Interviewer: The target is UPF0250 protein E2O54_03995, from a Gammaproteobacteria bacterium.

Target sequence: MSDQQSPRIEFPCDYPIKIVGENRADFITKVVEVTRRHAPEVTLAQVRVRNSREGNYASVTITIRATGEAQLKRLHADLQTYAAVRLVL

Starting nanobody: QVQLQESGGGLVQAGGSLRLSCAASGTISSIALAGWYRQAPGKERELVASILGSGGAYYADSVKGRFTISRDNAKNTVYLQMNSLKPEDTAVYYCAVLARLRSSGGYYELYWGQGTQVTVSS

Predicted complex (target, then binder):
Amino acid sequence: MSDQQSPRIEFPCDYPIKIVGENRADFITKVVEVTRRHAPEVTLAQVRVRNSREGNYASVTITIRATGEAQLKRLHADLQTYAAVRLVL
Amino acid sequence: QVQLQESGGGLVQAGGSLRLSCAASGTISSIALAGWYRQAPGKERELVASILGSGGAYYADSVKGRFTISRDNAKNTVYLQMNSLKPEDTAVYYCAVLARLRSSGGYYELYWGQGTQVTVSS
């Protein structure tokens, strides 16, 4: 989520990024792959998935070790290039 | 419903090799992420290696260069090749799989195997 009035974040920190998108077969794999380009420490241990009731959308939360605002901005931008991604918080 | 069957554990001399297999059965459409964890007596379970559905892998520092994770998507099977084994690798090894289920709409669930013992003697 990009909010100009967000609370100050001290780095490094554990930062949970929530990604909501279309429930496609490759959604989780692709989102994790993109996230690892910016946070290579991400493994199965940092990934949590929540399914929608209707199955149309999936929500994945990936906790990264965030090292700075520039990293988060680049990751946010990169995630949004994937057409299935609907929302990054 | 998905079940994981681990195999390939056992007793081996230090410096030896073992190959673990984790076969997923049931109504799955794909494996998004898979990994191997291990737990030595009195210790917390730790991640050893993981692999994306697309093939990208991660390894714990303690096993890097010695262990290789791989997958065969046609068989829904994940492998851990363990070379240059050391006594400190002795543990119960668990397969974990984040699978997409073959149901209307599809959804993801995390499954764990029952574990396979690896014992490395000095």

Designer: Every structure and binding outcome here is a computed prediction, not a measurement.

Interviewer: With each chain numbered sequentially, the binder's Y107, in CDR3, rests against target N51. Should Y107→N be avoided?

Designer: Yes, predicted binding drops. No reliable pose emerges, perhaps because asparagine cannot replace the ring's broad contact surface.

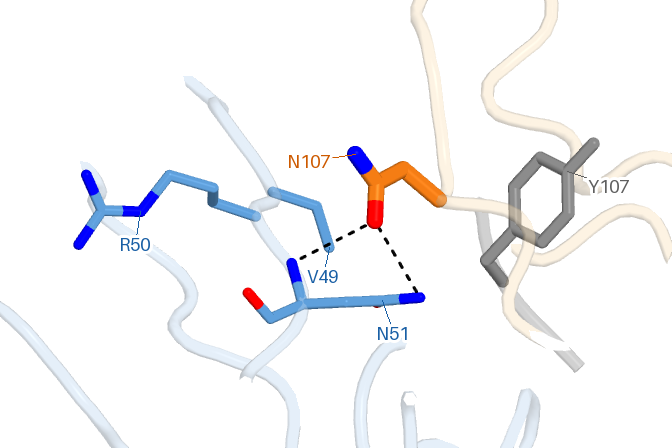
Y107→N near target V49, R50 and N51, with the old side chain gray, the new one orange and target residues blue. In every panel, a dashed line is a polar contact in that particular model; the description keeps to bonds found in a majority of the models.

Interviewer: The binder's S50, in CDR2, grazes target T43 and L44. Would S50→W outcompete the running best?

Designer: Plausibly not; they look evenly matched. Tryptophan contacts target V32, R36, T43 and L44, but the pose shifts. Among other changes, binder Y37 gains target L44, while binder L52 and L98 lose target V32 and V49. The gains and losses seem to cancel, and serine stays.

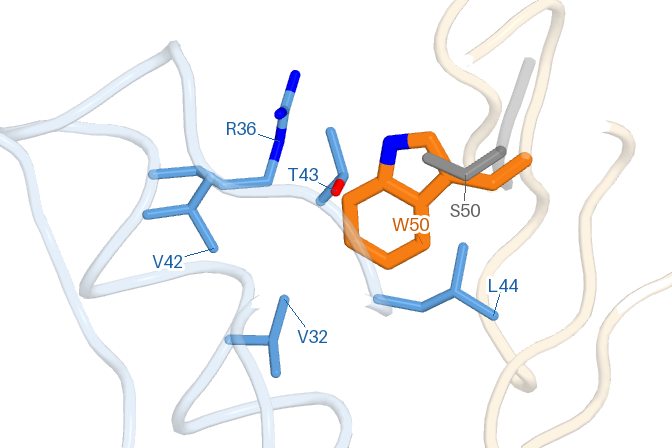
S50→W with target V32, R36, T43 and L44.

Interviewer: Binder G53 in CDR2 brushes target T29, and binder A96 in CDR3 brushes target L44. Might G53→N + A96→V be expected to bind more poorly?

Designer: Yes, poorer binding is expected, and the pose becomes uncertain. Either larger side chain could crowd the interface.

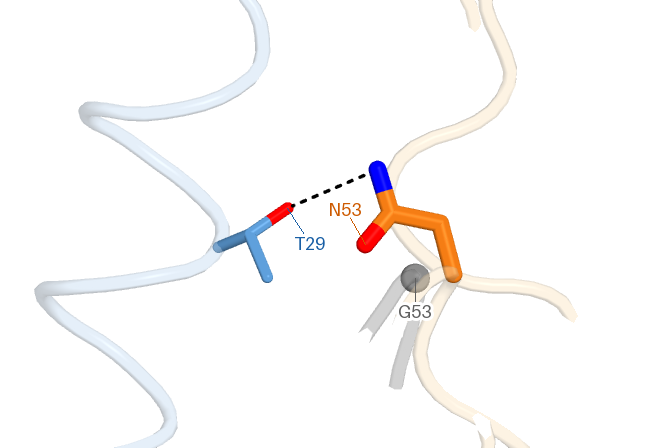
G53→N beside target T29.

Interviewer: Binder L33, in CDR1, lies against target V32, L44 and V47. Binder R100, in CDR3, contacts target N23, R24 and A25, hydrogen-bonding to the first two. Is L33→G + R100→Q better, worse or a tie?

Designer: Worse, by prediction, with no dependable pose. Glycine removes a hydrophobic side chain and glutamine shortens the reach toward the target loop; either could matter.

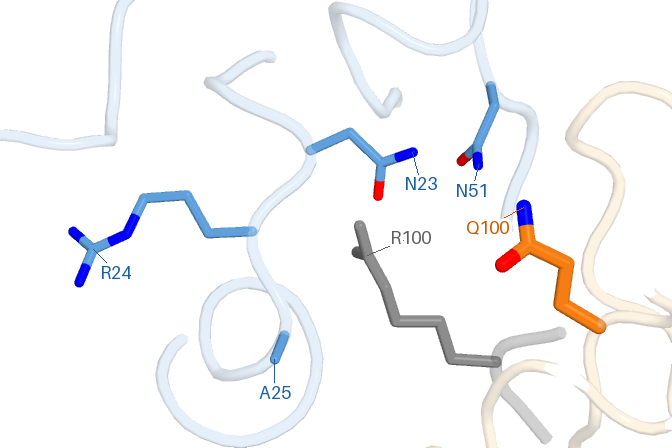
R100→Q near target N23, R24, A25 and N51.

Interviewer: Binder L98, in CDR3, touches target V49, and R100 holds that same loop. Briefly, what does L98→S + R100→S do to binding?

Designer: It impairs it in the model, leaving no convincing pose. Two small serines probably cover too little surface, though their effects can't be separated.

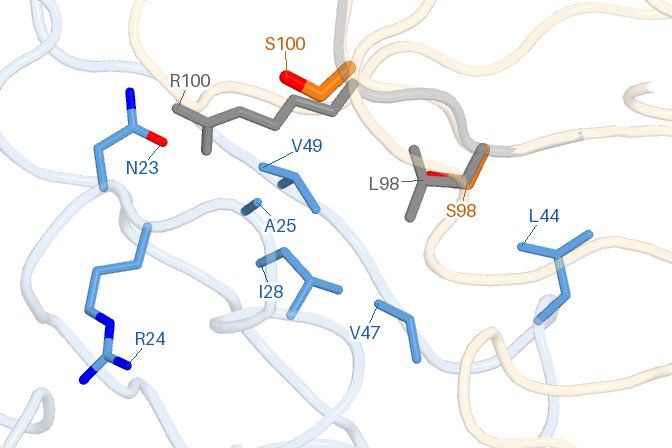
L98→S + R100→S laid onto the earlier pose, with target N23, R24, A25 and V49.

Interviewer: Binder A32, in CDR1, touches target I28 and makes a backbone hydrogen bond to target T29. L98 still meets target V49. Should A32→S + L98→I be avoided?

Designer: No, predicted binding rises greatly, and this becomes the running best. Serine keeps alanine's contacts, isoleucine reaches target L44, V47 and V49, and binder Y108 gains target A58. Isoleucine's branching may fit this hydrophobic patch better, but neither mutation is tested alone.

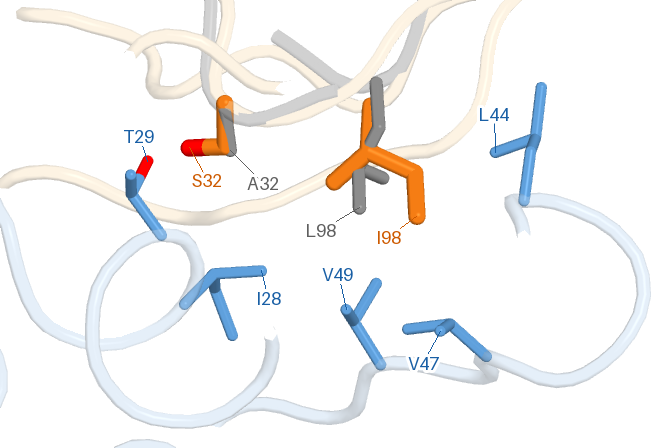
A32→S + L98→I with target I28, T29, L44, V47 and V49.

Interviewer: Binder L52, in CDR2, sits against target V32 and E33, and Y107 against target N51. Would L52→G + Y107→N outcompete the running best?

Designer: No, it is predicted to lose badly, with no settled pose. Y107→N already hurts alone in the starting design, and losing leucine's contact with the target helix may add to that.

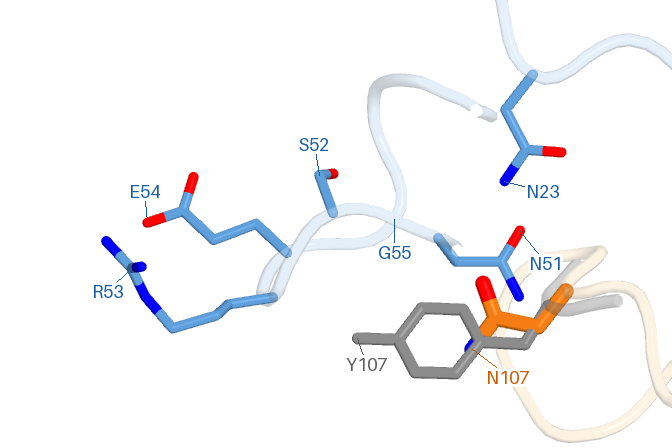
Y107→N near target N23, N51, S52 and R53.

Interviewer: Binder S103, in CDR3, has no lasting target contact. Might S103→G be expected to bind more poorly?

Designer: Yes, poorer binding is expected. Glycine makes no steady contact either, and binder Y37 even gains a hydrogen bond to the backbone of target A45. The contacts don't explain the decline.

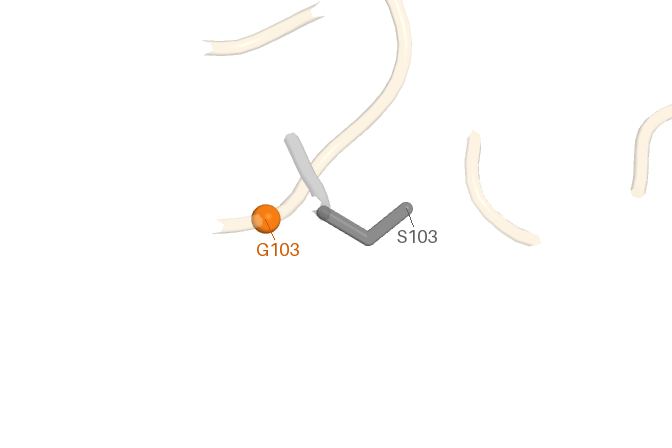
S103→G, with no target residue close enough to draw.

Interviewer: Binder S32 touches target I28 and bonds through its backbone to target T29, while S104 in CDR3 has no steady contact. Is S32→E + S104→G better, worse or a tie?

Designer: Better, by prediction, so both carry forward. Glutamate hydrogen-bonds to T29 and to the backbones of target D26, I28 and T29. Binder S54 gains a bond to target E33, though binder Y108 loses one to target A25. Exposed backbone NH groups at a helix's start suit a carboxylate, which may outweigh repulsion from D26. G104 stays out of contact, but an indirect contribution is possible.

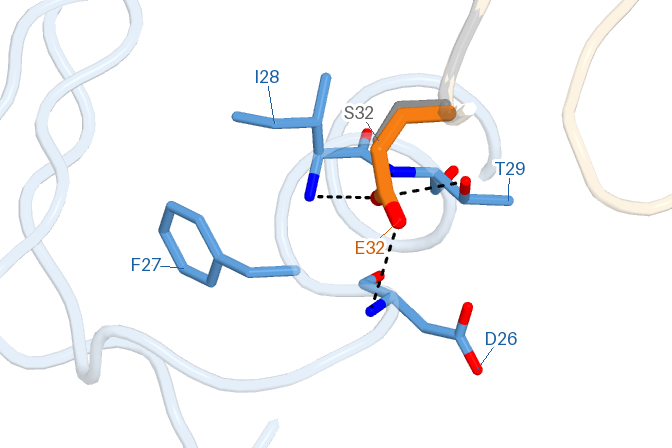
S32→E with target D26, F27, I28 and T29.

Interviewer: Binder G35, at the end of CDR1, only skims target L44. Briefly, G35→R and binding?

Designer: It severely impairs predicted binding, and no reliable pose remains. A long, charged side chain probably has no room beside that leucine.

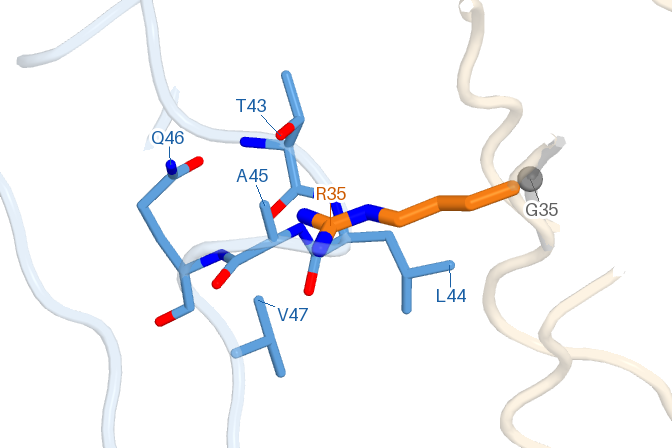
G35→R laid onto the earlier pose, with target T43, L44, A45 and V47.

Interviewer: Binder A96 also skims target L44. Should A96→S be avoided?

Designer: Not necessarily; it is predicted to be neutral. Serine makes the same glancing contact, probably because it is similarly small. Alanine stays.

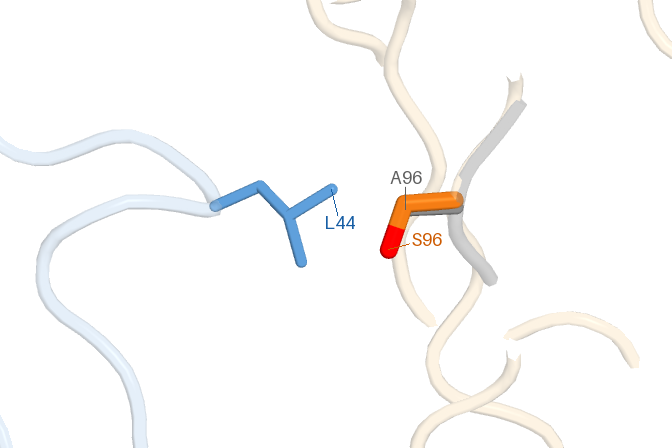
A96→S beside target L44.

Interviewer: Binder A57, in CDR2, grazes target R36, and binder G105, in CDR3, now grazes target N23. Would A57→G + G105→D outcompete the running best?

Designer: No, the prediction has it far behind. Both positions remain marginal contacts, with aspartate also brushing target G55, and binder R100 loses target A25. Altered loop shapes are possible, but these small contact changes don't explain so large a drop.

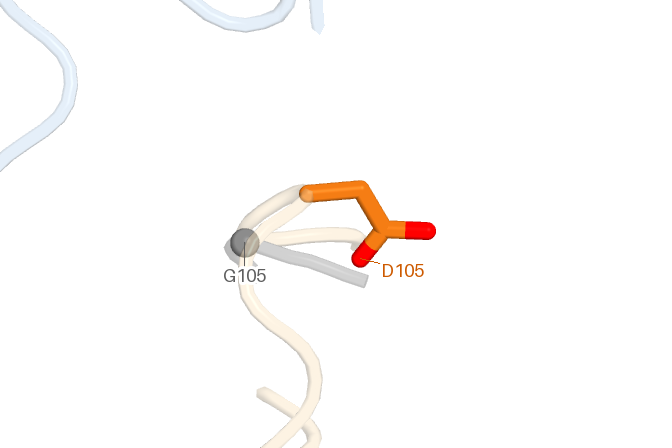
G105→D, with the old binder laid onto the new pose and no target residue close enough to draw.

Interviewer: Binder R100 now touches target R24 and A25 and bonds to the backbone of target N23. Might R100→Y be expected to bind more poorly?

Designer: No, it should bind better, and it becomes the running best. Tyrosine contacts all three, keeps the backbone bond and adds another to N23. Binder Y108 also gains a bond to the backbone of target I28. A rigid ring with a hydroxyl seems to suit this loop, and no positive charge is needed.

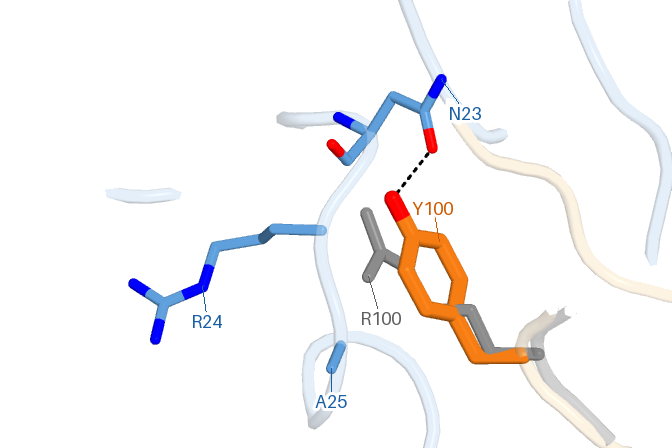
R100→Y with target N23, R24 and A25.

Interviewer: Binder S54, in CDR2, hydrogen-bonds to target E33. Is S54→I better, worse or a tie?

Designer: Much worse, by prediction. Isoleucine can bond to E33 only through its backbone. Binder L52 gains target R36 and T43, but binder E32 loses its packing against target D26 and I28, and binder Y37 loses target L44. Replacing a hydroxyl with hydrophobic bulk beside a carboxylate probably unsettles the fit.

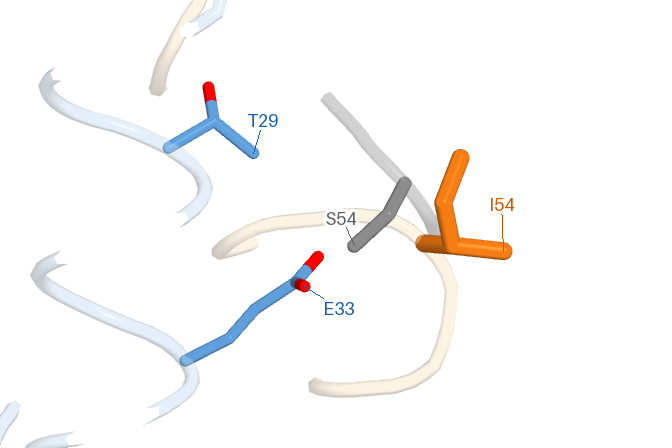
S54→I near target T29 and E33.

Interviewer: Binder E32 bonds to the backbones of target D26, I28 and T29, despite sharing D26's charge. Briefly, E32→K and binding?

Designer: It sharply impairs modelled binding, with no trustworthy pose. Lysine might attract D26, but it cannot accept hydrogen bonds as glutamate does. Since alanine and serine both permit a pose, its length or positive charge probably also sits badly at the helix's start.

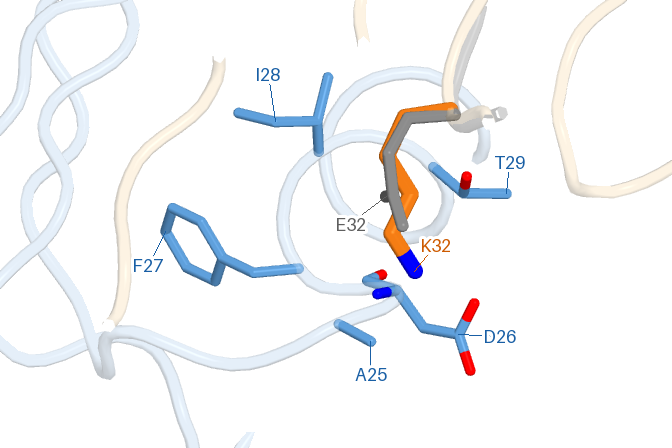
E32→K laid onto the earlier pose, with target D26, I28 and T29.

Interviewer: Binder L33 lies against target L44 and V47, and binder Y100 bonds to target N23 while covering R24 and A25. Should L33→Q + Y100→F be avoided?

Designer: Yes, predicted binding drops steeply, and the pose is unresolved. Glutamine puts a polar group against hydrophobic residues, while phenylalanine lacks the hydroxyl. Either or both could be responsible.

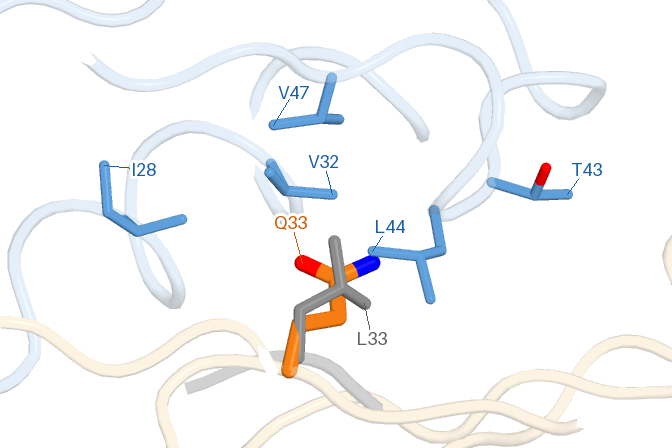
L33→Q laid onto the earlier pose, with target V32, L44 and V47.

Interviewer: Which design is best overall?

Designer: The one carrying A32→E + L98→I + R100→Y + S104→G. It is predicted to bind far better than the start, with a confidently modelled interface.

Final sequence: QVQLQESGGGLVQAGGSLRLSCAASGTISSIELAGWYRQAPGKERELVASILGSGGAYYADSVKGRFTISRDNAKNTVYLQMNSLKPEDTAVYYCAVIAYLRSGGGYYELYWGQGTQVTVSS

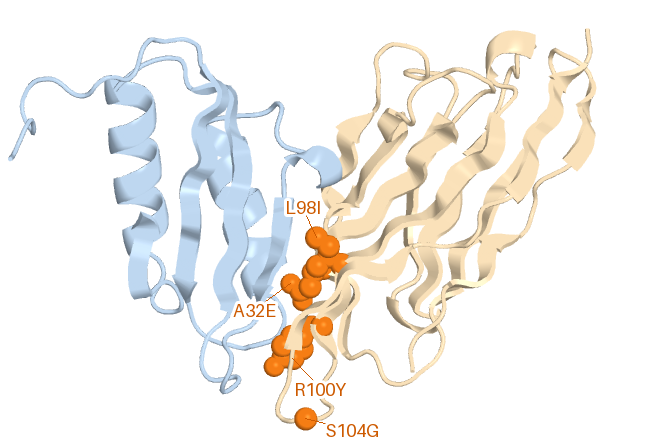
The final complex, with the target pale blue, the binder pale orange and side chains that differ from the start as orange spheres.

Interviewer: What does this target want from a binder?

Designer: The predictions favor hydrophobic cover for target L44, V47 and V49, supplied by binder L33, Y37 and I98. Binder L52 meets target V32 and E33, L47 and Y58 flank target T43, and the unvaried Y108 spans target I28, V49 and A58.

Around that core, they favor hydrogen bonds: binder E32 at the start of the target helix, a small polar S54 beside target E33, and Y100 with the backbones of G105 and G106 at target N23.

They disfavor arginine at binder position 35, lysine at 32, isoleucine at 54, glycine at 103 and asparagine at 107. Giving up leucine at 33 or 52, or glycine at 105, also looks risky, though that evidence comes only from paired mutations.